# Redesigning a minibinder against a Chloroflexota response regulator

The target is a response regulator from a Chloroflexota bacterium, or possibly one domain of it.

Target sequence: METSAQARKVVLVVEDDEAIGQLIADAISDEPGYCAIHVAAPAAAIEATKHVTPDVMVVDVRLPGMSGFELYDRLKRDPRTSKVPVLFETASGAEALSEFRRRGIATYIKKPFDLNVVVAYVKRLASGPSAGSPLASARPRRA

Starting binder sequence: MLEELFKKAEEYLRKGDSEGYLKVMDELREEYEKNPSPEDKERILKLGVRYFQLKEEAEKAAAAQ

Structure prediction before any mutation:
Amino acid sequence: METSAQARKVVLVVEDDEAIGQLIADAISDEPGYCAIHVAAPAAAIEATKHVTPDVMVVDVRLPGMSGFELYDRLKRDPRTSKVPVLFETASGAEALSEFRRRGIATYIKKPFDLNVVVAYVKRLASGPSAGSPLASARPRRA
Amino acid sequence: MLEELFKKAEEYLRKGDSEGYLKVMDELREEYEKNPSPEDKERILKLGVRYFQLKEEAEKAAAAQ
């Protein structure tokens, strides 16, 4: 008699540390209405998103072979994945903050983080592009 | 119909048949789009992860020869 099979949000977690990645994925999957998939490699995320897209991605900035920024840029170039909201996780540092500013990214969290904060950001991103979006300020309003 | 396509995809993965896998995944996506569900989305994403993992394993096994 399960009703939990109704509209779930699917989250893809890209984190090369298996223990941390699984902790994040488990925390998200424990949230009602959510499930998460963890991958350790950015190339796995690219392959997994070829046919369907997750509702949200959680992406570590520092990844082997391809940074989280490079993955983000690739996803943004592809119309199929360009709209997928991304939450970044970072060990912090002036270089990462500079790259966030350059791309206009406001959705990131610093390590170490509270898993409850990660889940809260994921829920905000999954609830639609209008939540805290700068879109209205960037568009002409006279038309 | 979707379950039959999922079973075919898993069989192609087991056999290492990349061409068959990719063709079935195109069919899966088309059927998924007719009646999208979060459960099918999750399964399709997981198949892509498995496919990547199996390709990586095959490449490593070939390099060890």
């Amino acid at each position: 008699m399960e009703t939990s099979a109704q509209a779930r949000k699917v989250v893809l977690v890209v984190e090369d540390d298996e223990a941390i990645g699984q902790l994040i994925a488990d925390a998200i999957s424990d949230e009602p209405g959510y499930c998460a998939i963890h991958v350790a490699a950015p190339a796995a995320a690219i392959e997994a998103t070829k046919h369907v897209t997750p509702d949200v991605m959680v992406v570590d900035v520092r990844l082997p072979g391809m940074s989280g920024f490079e993955l983000y840029d690739r996803l943004k170039r592809d119309p199929r994945t360009s709209k997928v909201p991304v939450l970044f996780e970072t060990a912090s540092g002036a270089e990462a903050l500079s790259e966030f500013r350059r791309r206009g990214i406001a959705t990131y969290i610093k390590k170490p983080f509270d898993l409850n904060v990660v889940v809260a950001y994921v829920k905000r991103l999954a609830s639609g592009p209008s939540a805290g979006s700068p879109l209205a300020s960037a568009r002409p309003r006279r038309a | 119909m979707l379950e039959e396509l999922f079973k075919k995809a898993e069989e192609y993965l087991r056999k290492g048949d990349s061409e068959g896998y990719l063709k079935v995944m195109d069919e899966l996506r088309e059927e998924y789009e007719k009646n999208p569900s979060p459960e099918d989305k999750e399964r399709i994403l997981k198949l892509g992860v498995r496919y990547f993992q199996l390709k990586e394993e095959a490449e490593k096994a070939a390099a060890a020869q």

All structures and binding outcomes here are computed predictions, and none comes from an experiment.

## L to N at position 45, K to R at position 46

How does a polar asparagine beside an arginine in the binder's third helix compare with the starting design, the first baseline?

Predicted affinity falls, so the baseline stays. Binder L45 nestles among target V10, I37, A48, T49, V52 and P54. In a shifted pose, N45 keeps only V10 and V52 and hydrogen-bonds to the target's T53 backbone. Binder K46 rests on target I37, whereas R46 only grazes Q6. Lost nonpolar packing is a likely cause, though neither replacement is isolated.

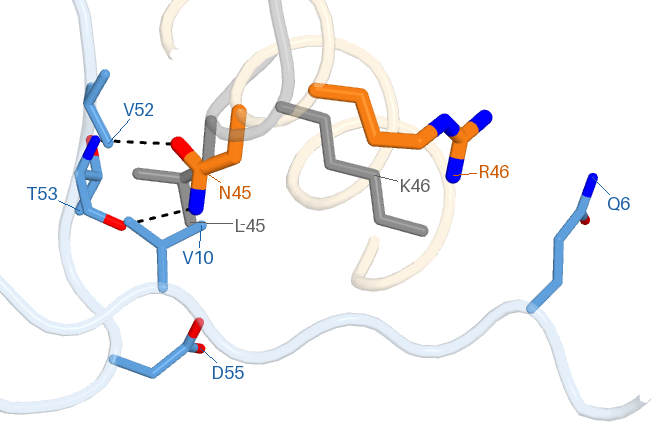
L to N at position 45 and K to R at position 46 near target Q6, V10, V52 and T53, with the old binder laid onto the new pose (old side chains gray, new orange, target blue). Dashes in these pictures mark polar contacts in a single prediction; the description keeps to bonds found in a majority of the models.

## K to L at position 41, K to Y at position 46

What happens when two lysines on that helix become uncharged?

The step is predicted to be severely damaging and is discarded. Binder K41 normally lies against target V10 and V52 and forms a salt bridge with D55, while K46 meets target I37. The variant has no reliable modelled pose, but leucine cannot make that bridge, which may contribute.

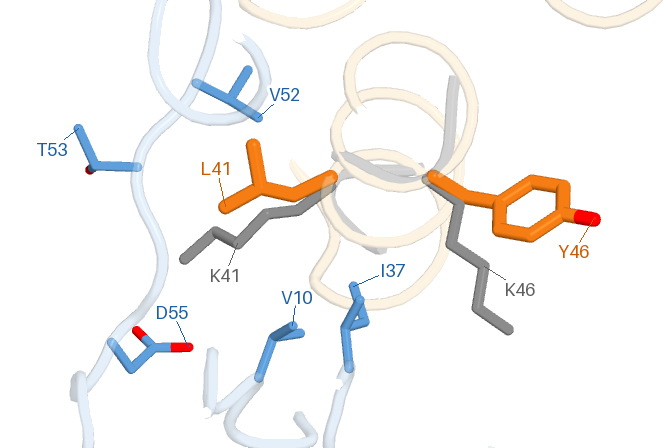
K to L at position 41 and K to Y at position 46, laid onto the earlier pose near target V10, I37, V52 and D55.

## E to V at position 42

Can valine stand in for a glutamate?

Predicted binding is essentially unchanged, and the baseline keeps E42. This glutamate forms a salt bridge with target R8 and touches V10 and C35. Valine contacts target V10 and I37, and binder K41 gains a hydrogen bond to the target's T53 backbone, while binder L45 loses some packing. Gains and losses plausibly cancel.

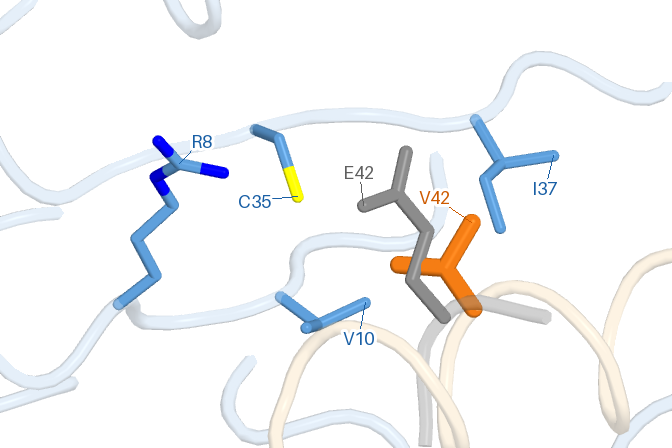
E to V at position 42, with target R8, V10, C35 and I37.

## L to Q at position 45, V to A at position 49

What follows from making one nonpolar side chain polar and shortening another?

Predicted affinity is lower, and both replacements are dropped. Binder Q45 trades leucine's broad packing for contact with target T53, including a backbone hydrogen bond. Binder A49 loses valine's contact with target V39. The pose moves, and the binder's second helix loses packing against target H51 and V52. A hydrogen bond again seems poor compensation for hydrophobic contact.

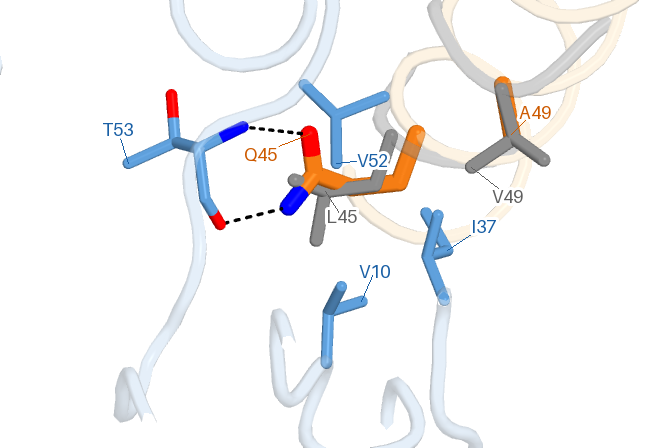
L to Q at position 45 and V to A at position 49 near target V10, I37, V52 and T53, with the old binder laid onto the new pose.

## R to N at position 29, F to M at position 52

How does the binder fare with a short amide in helix two and a flexible methionine in helix three?

It is far less likely to bind, by the model, so the baseline stands. Binder R29 originally leans on target H51, and F52 covers target A41, A43, A44 and E47. Either site could be responsible, as the variant cannot be placed with confidence.

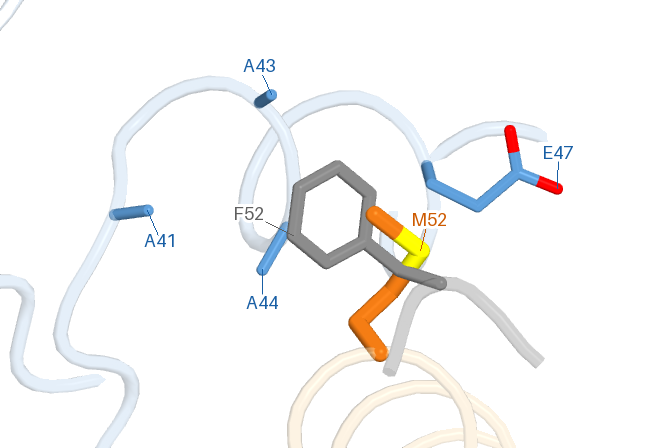
F to M at position 52, with target A41, A43, A44 and E47.

## K to E at position 41, F to W at position 52

What do a reversed charge and a larger ring do together?

Predicted binding is sharply reduced, and neither is kept. No dependable pose emerges. Binder E41 might repel target D55, the lysine's former partner, and tryptophan might fit the target's alanine patch poorly, but the effects cannot be separated.

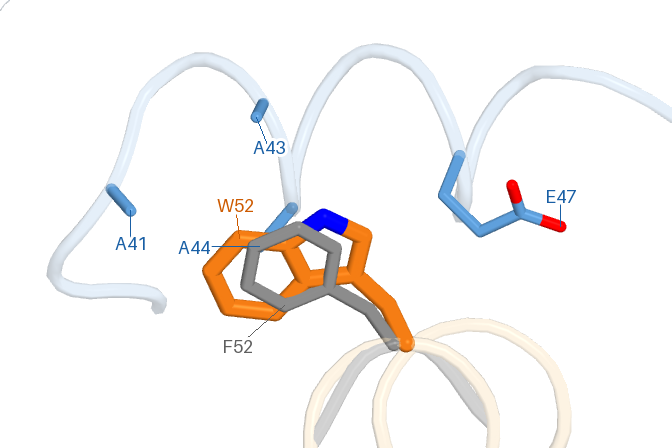
F to W at position 52, laid onto the earlier pose near target A41, A43, A44 and E47.

## V to I at position 49

Does one extra carbon matter here?

The replacement is predicted to be tolerated, with no clear gain, so V49 stays. Isoleucine preserves the contact with target V39 and also reaches A48, while binder L45 loses touch with target V10. The surface appears to accept a slightly larger hydrophobic group.

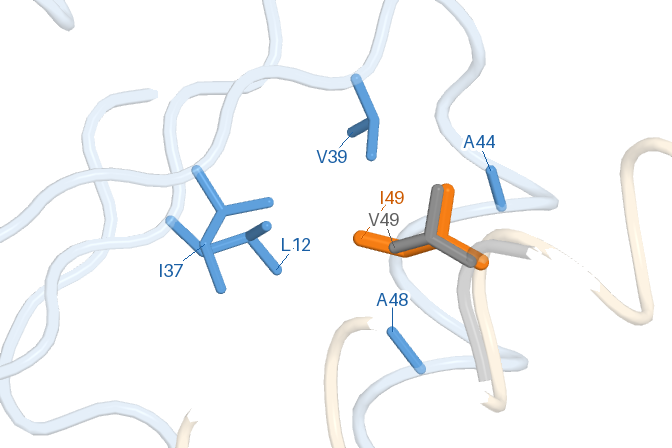
V to I at position 49, with target I37, V39 and A48.

## V to T at position 49

What about threonine, which has nearly valine's shape?

Predicted affinity falls steeply, and valine remains. Binder V49 sits against target V39, whereas the threonine variant has no trustworthy pose. Threonine exchanges a methyl for a hydroxyl, which is costly to bury without a partner. Since isoleucine is tolerated, polarity is the probable problem.

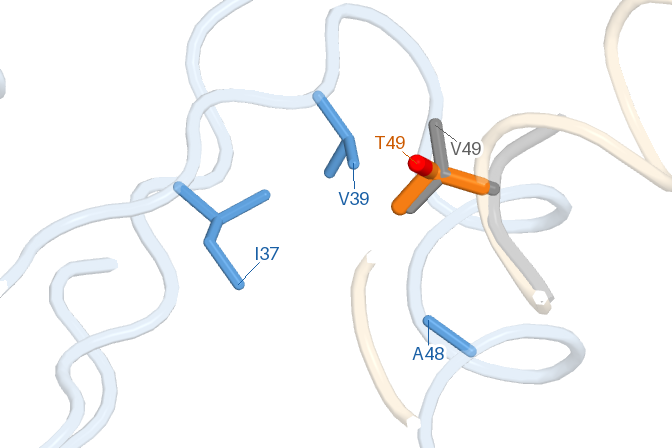
V to T at position 49, with target I37, V39 and A48.

## P to S at position 38

What does serine do in place of proline early in helix three?

Predicted binding is improved, and S38 enters the baseline. Proline simply rests against target R8. Serine keeps that contact and adds a hydrogen bond to the R8 backbone. A small residue able to donate a hydrogen bond, as proline cannot, seems to suit this target loop.

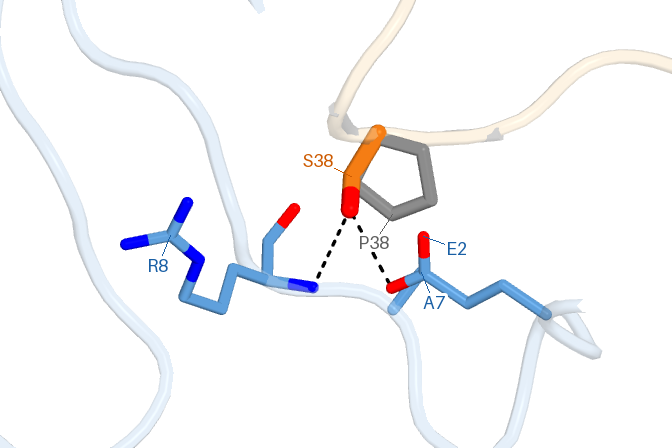
P to S at position 38, with target E2, A7 and R8.

## E to W at position 42, G to H at position 48

How does the new baseline respond to two bulkier residues?

Predicted affinity holds about level, so neither is adopted. Binder W42 gives up the salt bridge to target R8 and spreads over V10, C35, A36 and I37. Where glycine hardly reaches the target, binder H48 hydrogen-bonds to target E47 and touches H51. However, binder L45 and Y51 lose contacts, perhaps offsetting these additions.

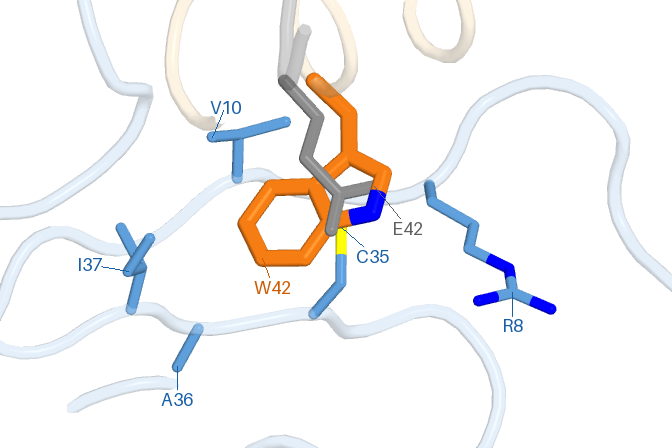
E to W at position 42, with target R8, V10, C35, A36 and I37.

## S to N at position 38

Is asparagine interchangeable with serine here?

The replacement is predicted to be damaging, and S38 is retained. Asparagine keeps both the packing and the backbone hydrogen bond with target R8, and even adds a hydrogen bond to target D55. The contacts do not explain the decline.

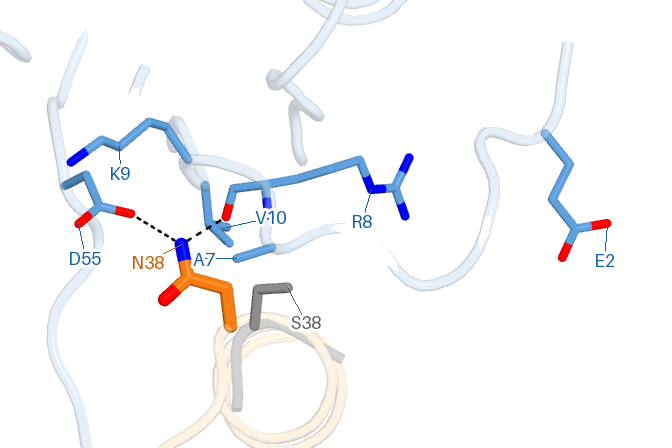
S to N at position 38, with target R8, V10 and D55.

## E to D at position 39, I to M at position 44

What comes of a shorter acid and a longer nonpolar side chain in helix three?

Predicted affinity rises, and both join the baseline. Binder E39 has no lasting target contact, but D39 forms a salt bridge with target R8. Binder I44 touches only target V52, while the flexible M44 also reaches H51. Either replacement, or both, may supply the benefit.

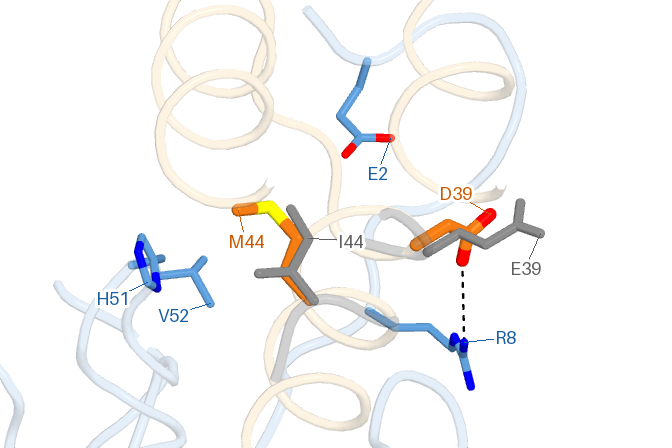
I to M at position 44 and E to D at position 39, with target R8, H51 and V52.

## Y to F at position 51, F to E at position 52

What if one aromatic residue loses its hydroxyl and its neighbour becomes acidic?

The pair is predicted to be tolerated, leaving the baseline as it is. Binder F51 meets target E47 as tyrosine does. Binder E52 loses target A41 but still lies along A43, A44 and E47, despite sharing the charge of E47. Why this costs so little is unclear from the contacts.

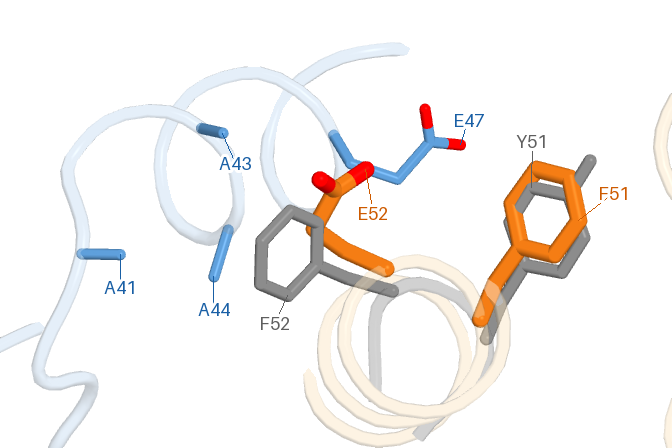
F to E at position 52 and Y to F at position 51, with target A41, A43, A44 and E47.

## K to Q at position 8

Does removing a charge from the binder's first helix register?

Predicted binding is about the same, and K8 stays. Neither lysine nor glutamine makes steady contact with the target, which probably explains this. Binder M44 loses its contact with target H51 at no evident cost.

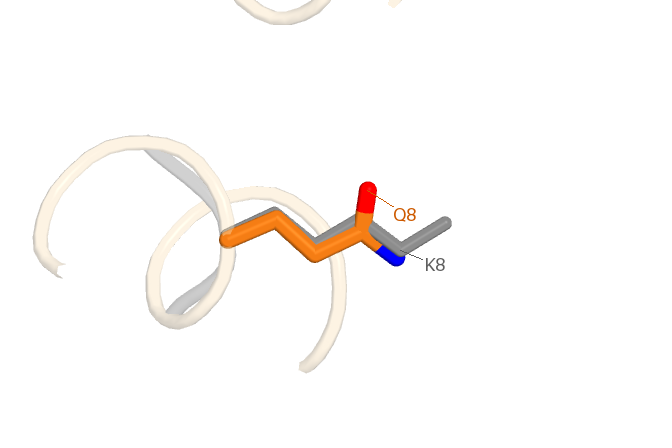
K to Q at position 8, with no target residue near enough to draw.

## L to I at position 45

Can leucine's isomer take its place?

Predicted affinity hardly moves, so L45 is kept. Isoleucine holds on to target I37, V52 and P54 while losing V10, A48 and T49. Set beside the asparagine and glutamine steps, this suggests that nonpolar character matters more than exact shape, although both of those carry a second replacement.

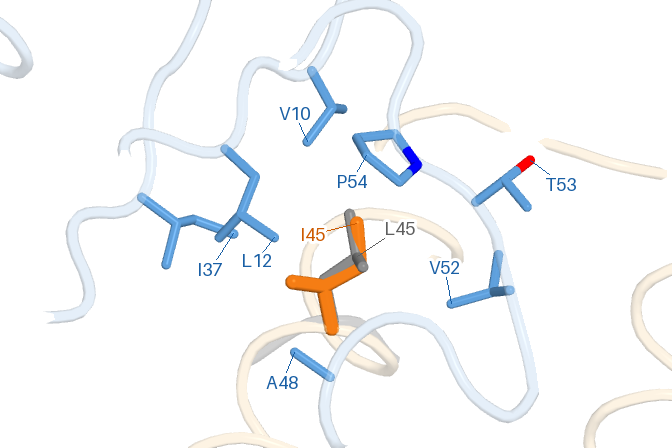
L to I at position 45, with target V10, I37, A48, V52 and P54.

## R to Q at position 29, F to I at position 52

What results from a neutral amide in helix two and a smaller hydrophobic residue in helix three?

This variant is less likely to bind, by the model, and is set aside. Binder Q29 keeps target H51 but loses arginine's contact with the like-charged target R80. Binder I52 retains target A44 and E47 but not A41 or A43, and binder K55 loses its salt bridge to target E47. These losses may add up, though neither replacement is tested alone.

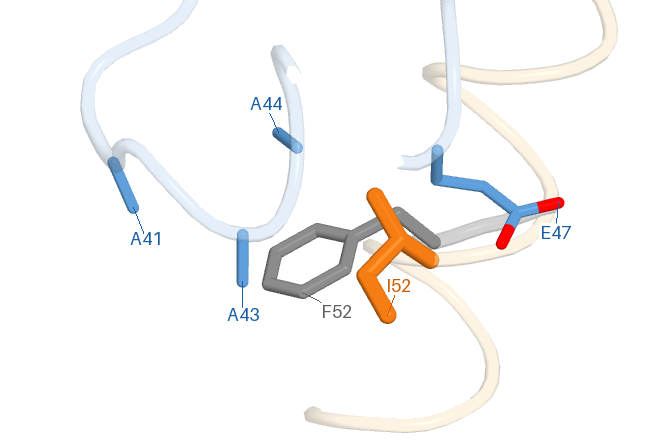
F to I at position 52, with target A41, A43, A44 and E47.

## The final design and what the target wants

The best design by prediction carries P to S at position 38, E to D at position 39 and I to M at position 44.

Final binder sequence: MLEELFKKAEEYLRKGDSEGYLKVMDELREEYEKNPSSDDKERMLKLGVRYFQLKEEAEKAAAAQ

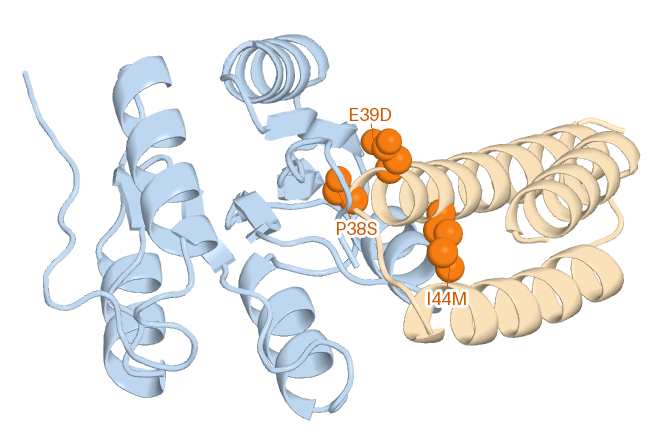
The final complex, with the target pale blue, the binder pale orange and side chains that differ from the start as orange spheres.

The predictions favor a third helix with a nonpolar centre: leucine or isoleucine at binder position 45, facing target I37, V52 and P54, and valine or isoleucine at 49, facing target V39. Around this they favor binder K41 opposite target D55, serine at 38 against the target's R8 backbone, and the binder pair D39 and M44, reaching target R8 and H51 respectively.

Binder position 42 is permissive. Binder R29 and F52 are sensible to keep, since changing both lowers predicted affinity, although glutamate at 52 is tolerated alongside F51. The predictions argue against threonine at 49 and asparagine at 38 and, less directly, against polar amides at 45 or losing the lysine at 41. Extra contacts alone do not guarantee higher predicted affinity.